Scientist: The target is the ubiquitin-like protein ATG12: MAAEVDQKVVVHVRSTGDAPILKQSKFKISGRDKFLKVIEFLRRQLHQDTLFVYINSAFSPNPDELVIDLYNNFGIDGKLVVNYALSAAWG

The starting nanobody, with each chain numbered sequentially, is: QVQLQESGGGLVQPGGSLRLSCAASGSTSSIIGMGWYRQVPGKERELVATINSGGGTYFADSARGRFTISRGNAKNTVYLQMNNLKPEDTAVYYCWSASRNGKYKSTWGQGTQVTVSS

Predicted complex (target, then binder):
């Protein structure tokens, strides 16, 4: 196996808007996992079925994207920053 | 592919204002978000503000309340209005874009210097 395909990615989740701040905001995930796994983790931790999730506070990736692909394109300082909100818009 | 061109940097006194511009060209229909990062010498690049294709915006804590981000009439230009500037805002400011054309990609501009000094 290529080493980078098996690489763990540090995900740093950050709340936006009125979403609760999680006690544990950083965790490692396999780069082979789909982004859906990050979304499902957040839904469980927040007890919310409706959740809006963004990369770098800029776009919502397709849930089927591999975490390693998102990290390679958008990772900064050794981590992938993922923002979550309870509402798509404020106001 | 997308190209980004920044402008509007310069020297300004504390308390002053600057407006940065970023013009995107090329495959601009693939852009799904744009924004600004900055880098102080010896430090890592940090997110300042973003705007997504739906108009949603985000600001880092250091920028909230002082900076605004907007999109121009052409939709391919993004502005960062920086008010009440402080010496700690001195940095190279980089325009950034996220795009999708089959695959997600990021693109960086060349950077524009902002210097806040008396």
């Amino acid at each position: 196996m290529a080493a980078e395909v098996d690489q763990k990615v540090v995900v740093h989740v950050r709340s936006t808007g009125d979403a609760p701040i999680l006690k544990q905001s950083k965790f490692k995930i396999s780069g082979r996992d789909k982004f859906l796994k990050v979304i499902e983790f957040l839904r469980r931790q927040l007890h919310q079925d409706t959740l809006f999730v963004y990369i770098n506070s800029a776009f919502s990736p397709n849930p089927d994207e591999l975490v390693i692909d998102l990290y390679n394109n958008f990772g900064i300082d050794g981590k992938l920053v993922v923002n979550y909100a309870l509402s798509a818009a404020w106001g | 592919q997308v190209q980004l061109q920044e402008s509007g940097g310069g020297l300004v006194q504390p308390g002053g204002s600057l407006r940065l511009s970023c013009a995107a060209s090329g495959s601009t229909s693939s852009i799904i978000g744009m924004g600004w990062y900055r880098q102080v010498p010896g430090k890592e690049r940090e997110l300042v503000a973003t705007i997504n294709s739906g108009g949603g915006t985000y600001f880092a804590d250091s920028a909230r309340g002082r900076f605004t981000i907007s999109r121009g009439n052409a939709k391919n230009t993004v502005y960062l209005q920086m008010n009440n500037l402080k010496p700690e805002d001195t940095a190279v400011y980089y325009c950034w874009s996220a795009s999708r054309n089959g695959k997600y990609k990021s693109t960086w501009g060349q950077g524009t210097q902002v210097t806040v000094s008396s």

All structures and binding effects here, however plausible, are computed rather than measured.

The first step is G33Q in the binder's CDR1, where glycine just grazes target A58. Does it leave binding intact?

Colleague: No, predicted binding is severely impaired, and no reliable bound arrangement emerges. Glutamine is probably too long for the space beside target A58.

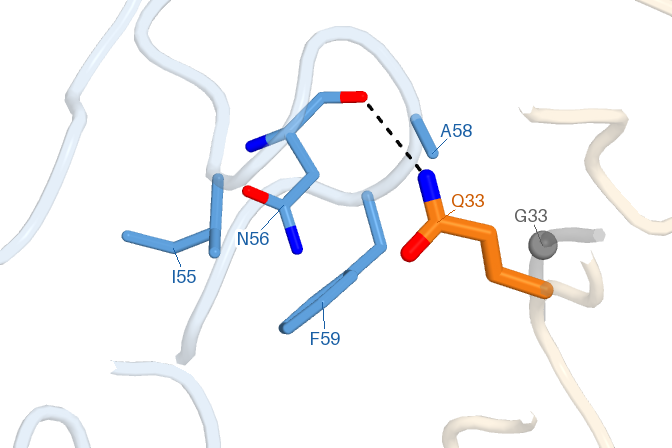
G33Q near target I55, N56, A58 and F59, with the old residue gray, the new one orange and target residues blue. Dashes in these pictures mark polar contacts in a single prediction; the text goes by what most predictions agree on, which may be fewer bonds.

Scientist: Binder T50, in CDR2, hydrogen-bonds to the backbone of target S57 and rests against A58. What would you expect from T50I?

Colleague: Expect stronger binding, so this becomes the working design. Isoleucine gives up the hydrogen bond but stays against target A58, whose methyl group may prefer a nonpolar neighbor. Elsewhere, binder R45 gains contact with target I76 and a salt bridge to D77, while binder N52 meets target W90.

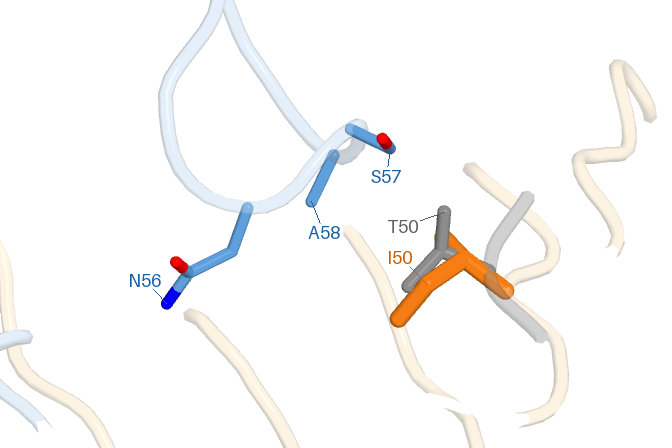
T50I beside target N56, S57 and A58.

Scientist: In CDR3, S106 hydrogen-bonds to the backbone of target N73 and touches F74. True or false: the S106G variant binds less tightly than the working design.

Colleague: True, far less tightly in the prediction, with no dependable placement on the target. Losing the hydroxyl or loosening the backbone may be costly in this particular version of the loop.

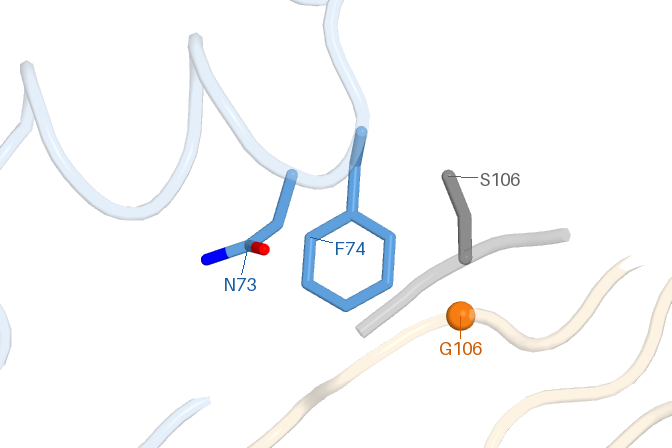
S106G beside target N73 and F74.

Scientist: CDR1 residue I32 lies against target F59. Does I32W make this a weaker binder?

Colleague: Yes, it is predicted to be much weaker, and its position on the target becomes uncertain. The bulky indole probably cannot fit where isoleucine sits.

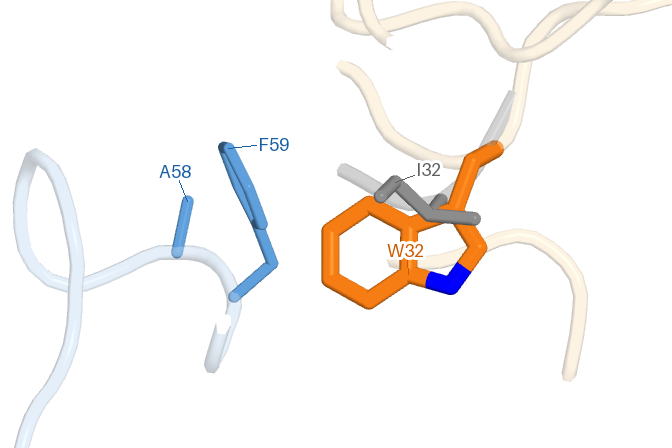
I32W near target A58 and F59.

Scientist: Y104 in CDR3 touches target F59, P61, E65 and F74, and hydrogen-bonds to the backbone of N62. Does Y104L leave binding intact?

Colleague: No, modelled binding falls. Leucine still reaches target P61 and F74 and has a backbone hydrogen bond with E65, but loses F59 and N62. Binder I50 and W96 pick up target F59, while binder R45 loses its hold on target I76 and D77. Tyrosine's broad ring and polar tip seem to suit this patch better.

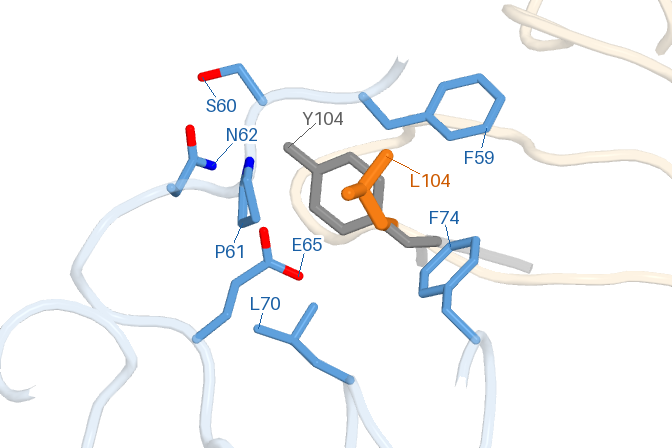
Y104L among target F59, P61, N62, E65 and F74.

Scientist: Back at binder I32, next to target F59, what would you expect from I32V?

Colleague: Expect weaker binding. Valine still touches target F59, but the salt bridge from binder R45 to target D77 disappears. Being one carbon smaller, valine may fill the space less well, though the local contacts do not show why it does worse.

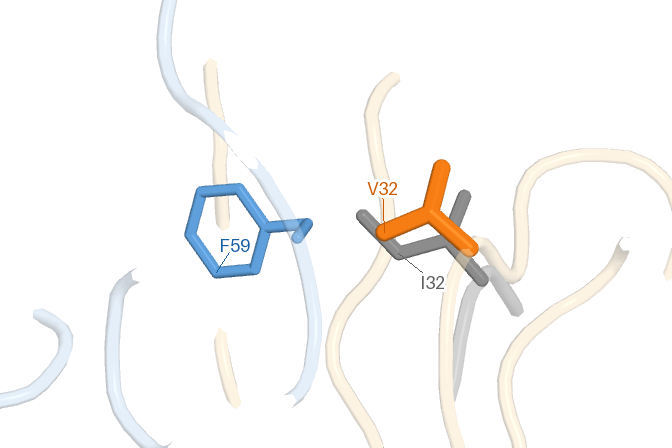
I32V beside target F59.

Scientist: Now Y104G, K105R and S106D come together in CDR3. Y104 spans the target patch around F59 and F74, K105 brushes target N73 and F74, and S106 engages that same pair. True or false: this variant binds less tightly.

Colleague: True, the predicted loss is large, and no trustworthy complex forms. Removing the tyrosine ring is a plausible cause, given the leucine result, but the three substitutions cannot be separated here.

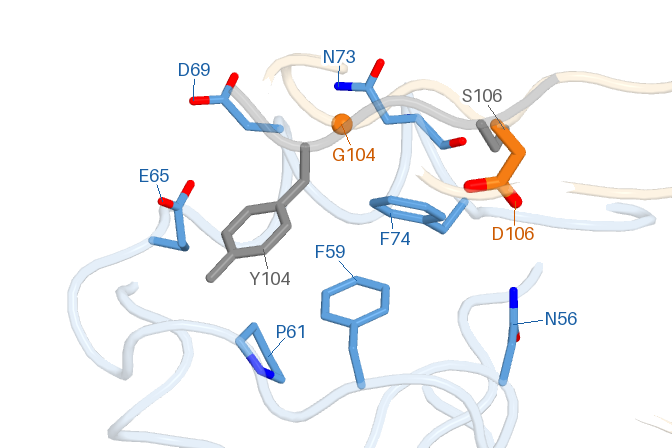
Y104G and S106D laid onto the earlier design's pose, near target F59, P61, E65, N73 and F74.

Scientist: The next step combines I50T, G56R and N101D. Binder I50 contacts target A58, G56 in CDR2 skims target W90, and N101 in CDR3 has no lasting partner. Does this make a weaker binder?

Colleague: Yes, computed binding is weaker. T50 regains its hydrogen bond to target S57, R56 only brushes target A88 through G91, and D101 stays unengaged. Binder R45 loses its salt bridge, and binder N52 loses target W90. Undoing the earlier gain at position 50 could explain this, although the other substitutions may contribute.

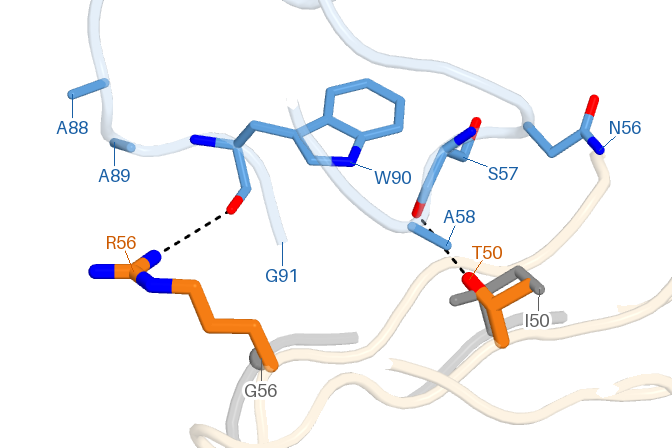
I50T and G56R near target S57, A58 and A88 through G91.

Scientist: Binder G33 has no consistent target contact in the working design. Does G33A leave binding intact?

Colleague: Yes, and it improves predicted binding, so it is carried forward with I50. The new methyl group settles against target A58. Set beside the glutamine result, this suggests a small gap with room for little more than alanine.

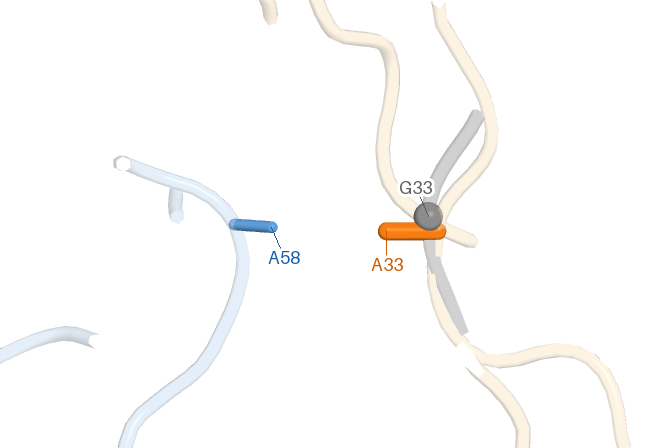
G33A beside target A58.

Scientist: The binder's Y58, in CDR2, leans on target S57. What would you expect from Y58N?

Colleague: Expect much weaker binding, with no clear docking arrangement. A short, polar amide probably cannot replace the flat surface that an aromatic ring offers the target here.

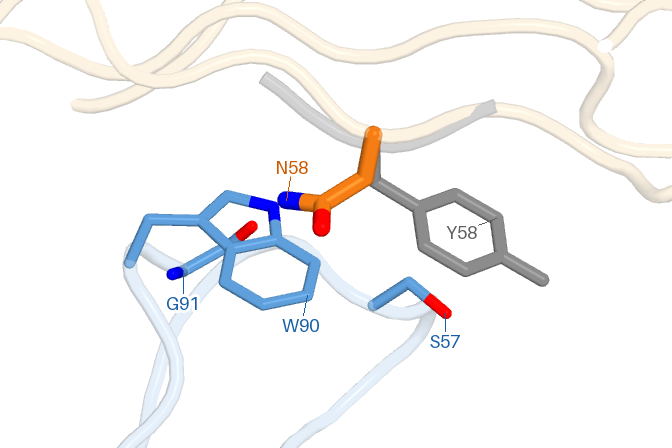
Y58N laid onto the earlier design's pose, near target S57, W90 and G91.

Scientist: Now I50T and G56R return with A98V and S106T. Binder I50 meets target A58, and binder G56 grazes target W90. In CDR3, A98 sits against target F59 and F74, and S106 contacts target N73 and F74. True or false: this variant binds less tightly.

Colleague: True, by a wide predicted margin, and its contacts cannot be assigned with confidence. The earlier variant containing I50T and G56R suffers less, so branched side chains at 98 or 106 may crowd target F74. Neither is tested alone.

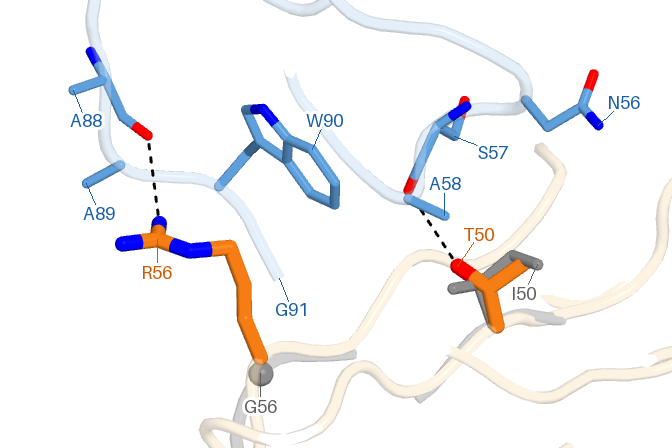
I50T and G56R with target N56 through A58 and A88 through G91.

Scientist: Consider R100Y, K105R and S106G, all in CDR3. R100 currently has no stable contact, K105 lightly touches target N73 and F74, and S106 still bonds to the target N73 backbone and meets F74. Do they make a weaker binder?

Colleague: No, a stronger one by prediction, and all three join the working design. Y100 grazes target N62, while R105 and G106 only brush target N73 and F74. These faint contacts do not explain the gain. S106G alone is very damaging in the earlier design, so its effect apparently depends on the surrounding sequence.

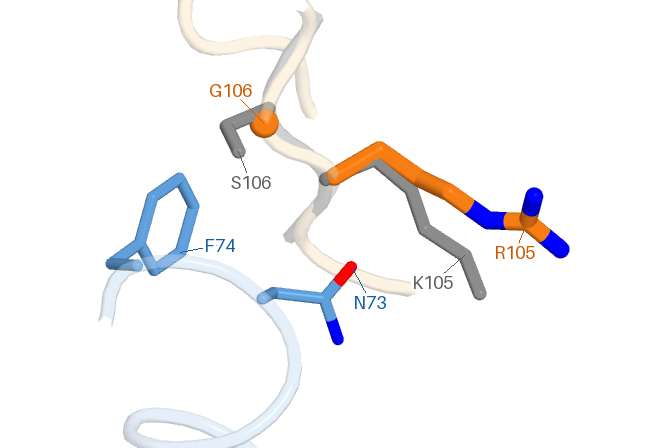
S106G and K105R beside target N73 and F74.

Scientist: Next come W96R, A98S, Y104W and G106T. Binder W96 touches target N56, A58 and F74. Binder A98 and Y104 both contact target F59 and F74, and binder G106 skims target N73 and F74. Does this set leave binding intact?

Colleague: No, modelled binding drops sharply, leaving no convincing complex. Putting a charge and a hydroxyl against the target's phenylalanines, while enlarging two nearby residues, probably disrupts the hydrophobic center of the interface. No single substitution can be blamed.

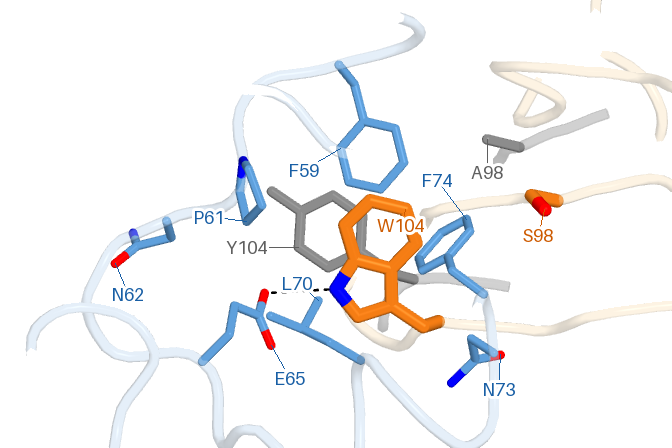
Y104W and A98S among target F59, P61, N62, E65 and F74.

Scientist: What would you expect from A33K, T57I, Y104V and G106E? Binder A33 rests on target A58, T57 in CDR2 grazes target W90, binder Y104 covers the patch around target F59 and F74, and binder G106 brushes target N73 and F74.

Colleague: Expect far weaker binding, without a reliable bound structure. Lysine may overfill the gap at 33, as glutamine seems to, and valine lacks tyrosine's reach. Both are inferences, since the four changes arrive together.

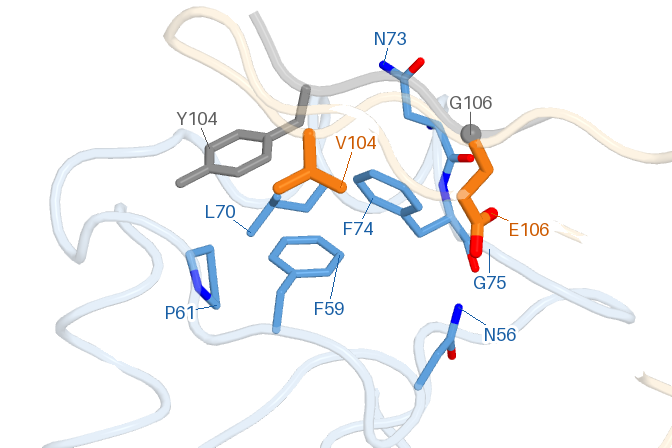
Y104V and G106E laid onto the earlier design's pose, near target F59, P61, N73 and F74.

Scientist: G54 in CDR2 makes no persistent contact. True or false: the G54D variant binds less tightly.

Colleague: False; predicted binding is roughly equal, and the working design keeps glycine. Aspartate finds no partner either, probably because this position faces solvent.

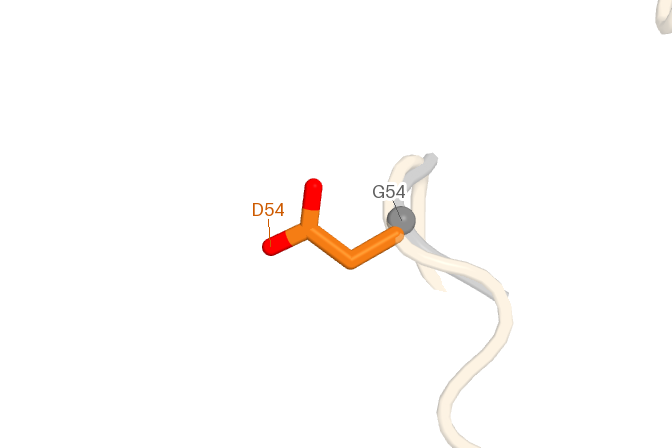
G54D, with no target residue close enough to be drawn.

Scientist: Take I32L, N52Q, G56I and Y58F together. Binder I32 touches target F59. In CDR2, N52 meets target W90, G56 grazes it, and Y58 now lies against both target S57 and W90. Do these make a weaker binder?

Colleague: No, computed binding is stronger, and all four are kept. L32 retains target F59, and Q52 hydrogen-bonds to the target S57 backbone and touches A58. F58 lies against target S57, W90 and G91, while I56 has no regular partner. Glutamine's extra length may let it replace the hydrogen bond lost with binder T50, and the ring at 58 seems to suffice without a hydroxyl. The credit belongs to the set.

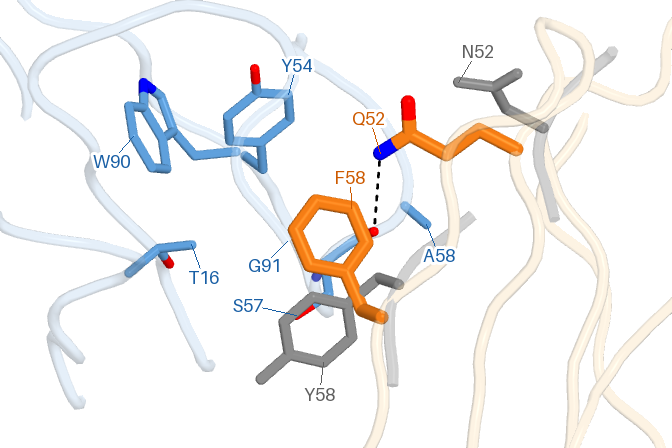
Y58F and N52Q near target S57, A58, W90 and G91.

Scientist: Which design comes out best overall?

Colleague: That one, which is predicted to bind far better than the start. It carries I32L, G33A, T50I, N52Q, G56I, Y58F, R100Y, K105R and S106G.

Its sequence is: QVQLQESGGGLVQPGGSLRLSCAASGSTSSILAMGWYRQVPGKERELVAIIQSGGITFFADSARGRFTISRGNAKNTVYLQMNNLKPEDTAVYYCWSASYNGKYRGTWGQGTQVTVSS

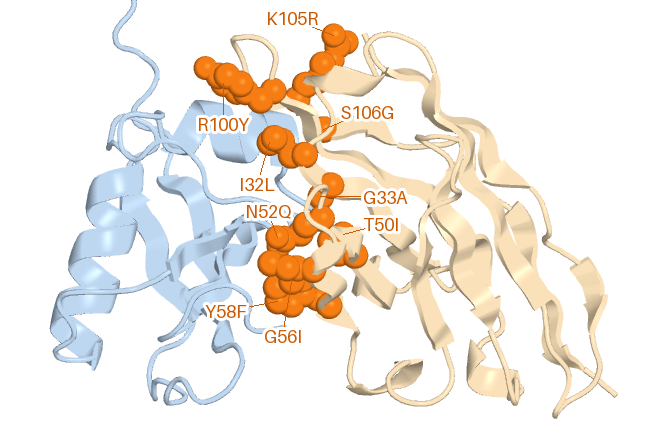
The whole final complex, with the target pale blue, the binder pale orange and side chains that differ from the start as orange spheres.

Scientist: So what does this target want from a binder?

Colleague: The predictions favor closely fitted nonpolar cover for target A58, F59 and F74. Binder W96, A98 and Y104 form the center, with the tyrosine also bonding to the target N62 backbone. Around them, the favored binder residues are leucine or isoleucine at 32, alanine at 33, isoleucine at 50 and an aromatic ring at 58, with Q52 offering a hydrogen bond to the target S57 backbone. The unchanged framework contributes too: Y37, R45 and W108 surround target I76, and binder E44 pairs with target K79, though it sits near the like-charged D77.

The predictions disfavor long side chains at binder position 33, tryptophan or valine at 32, and losing the ring at 58 or 104. Combinations that alter W96 or A98 also fare badly, and glycine at 106 is favored only in company with other changes.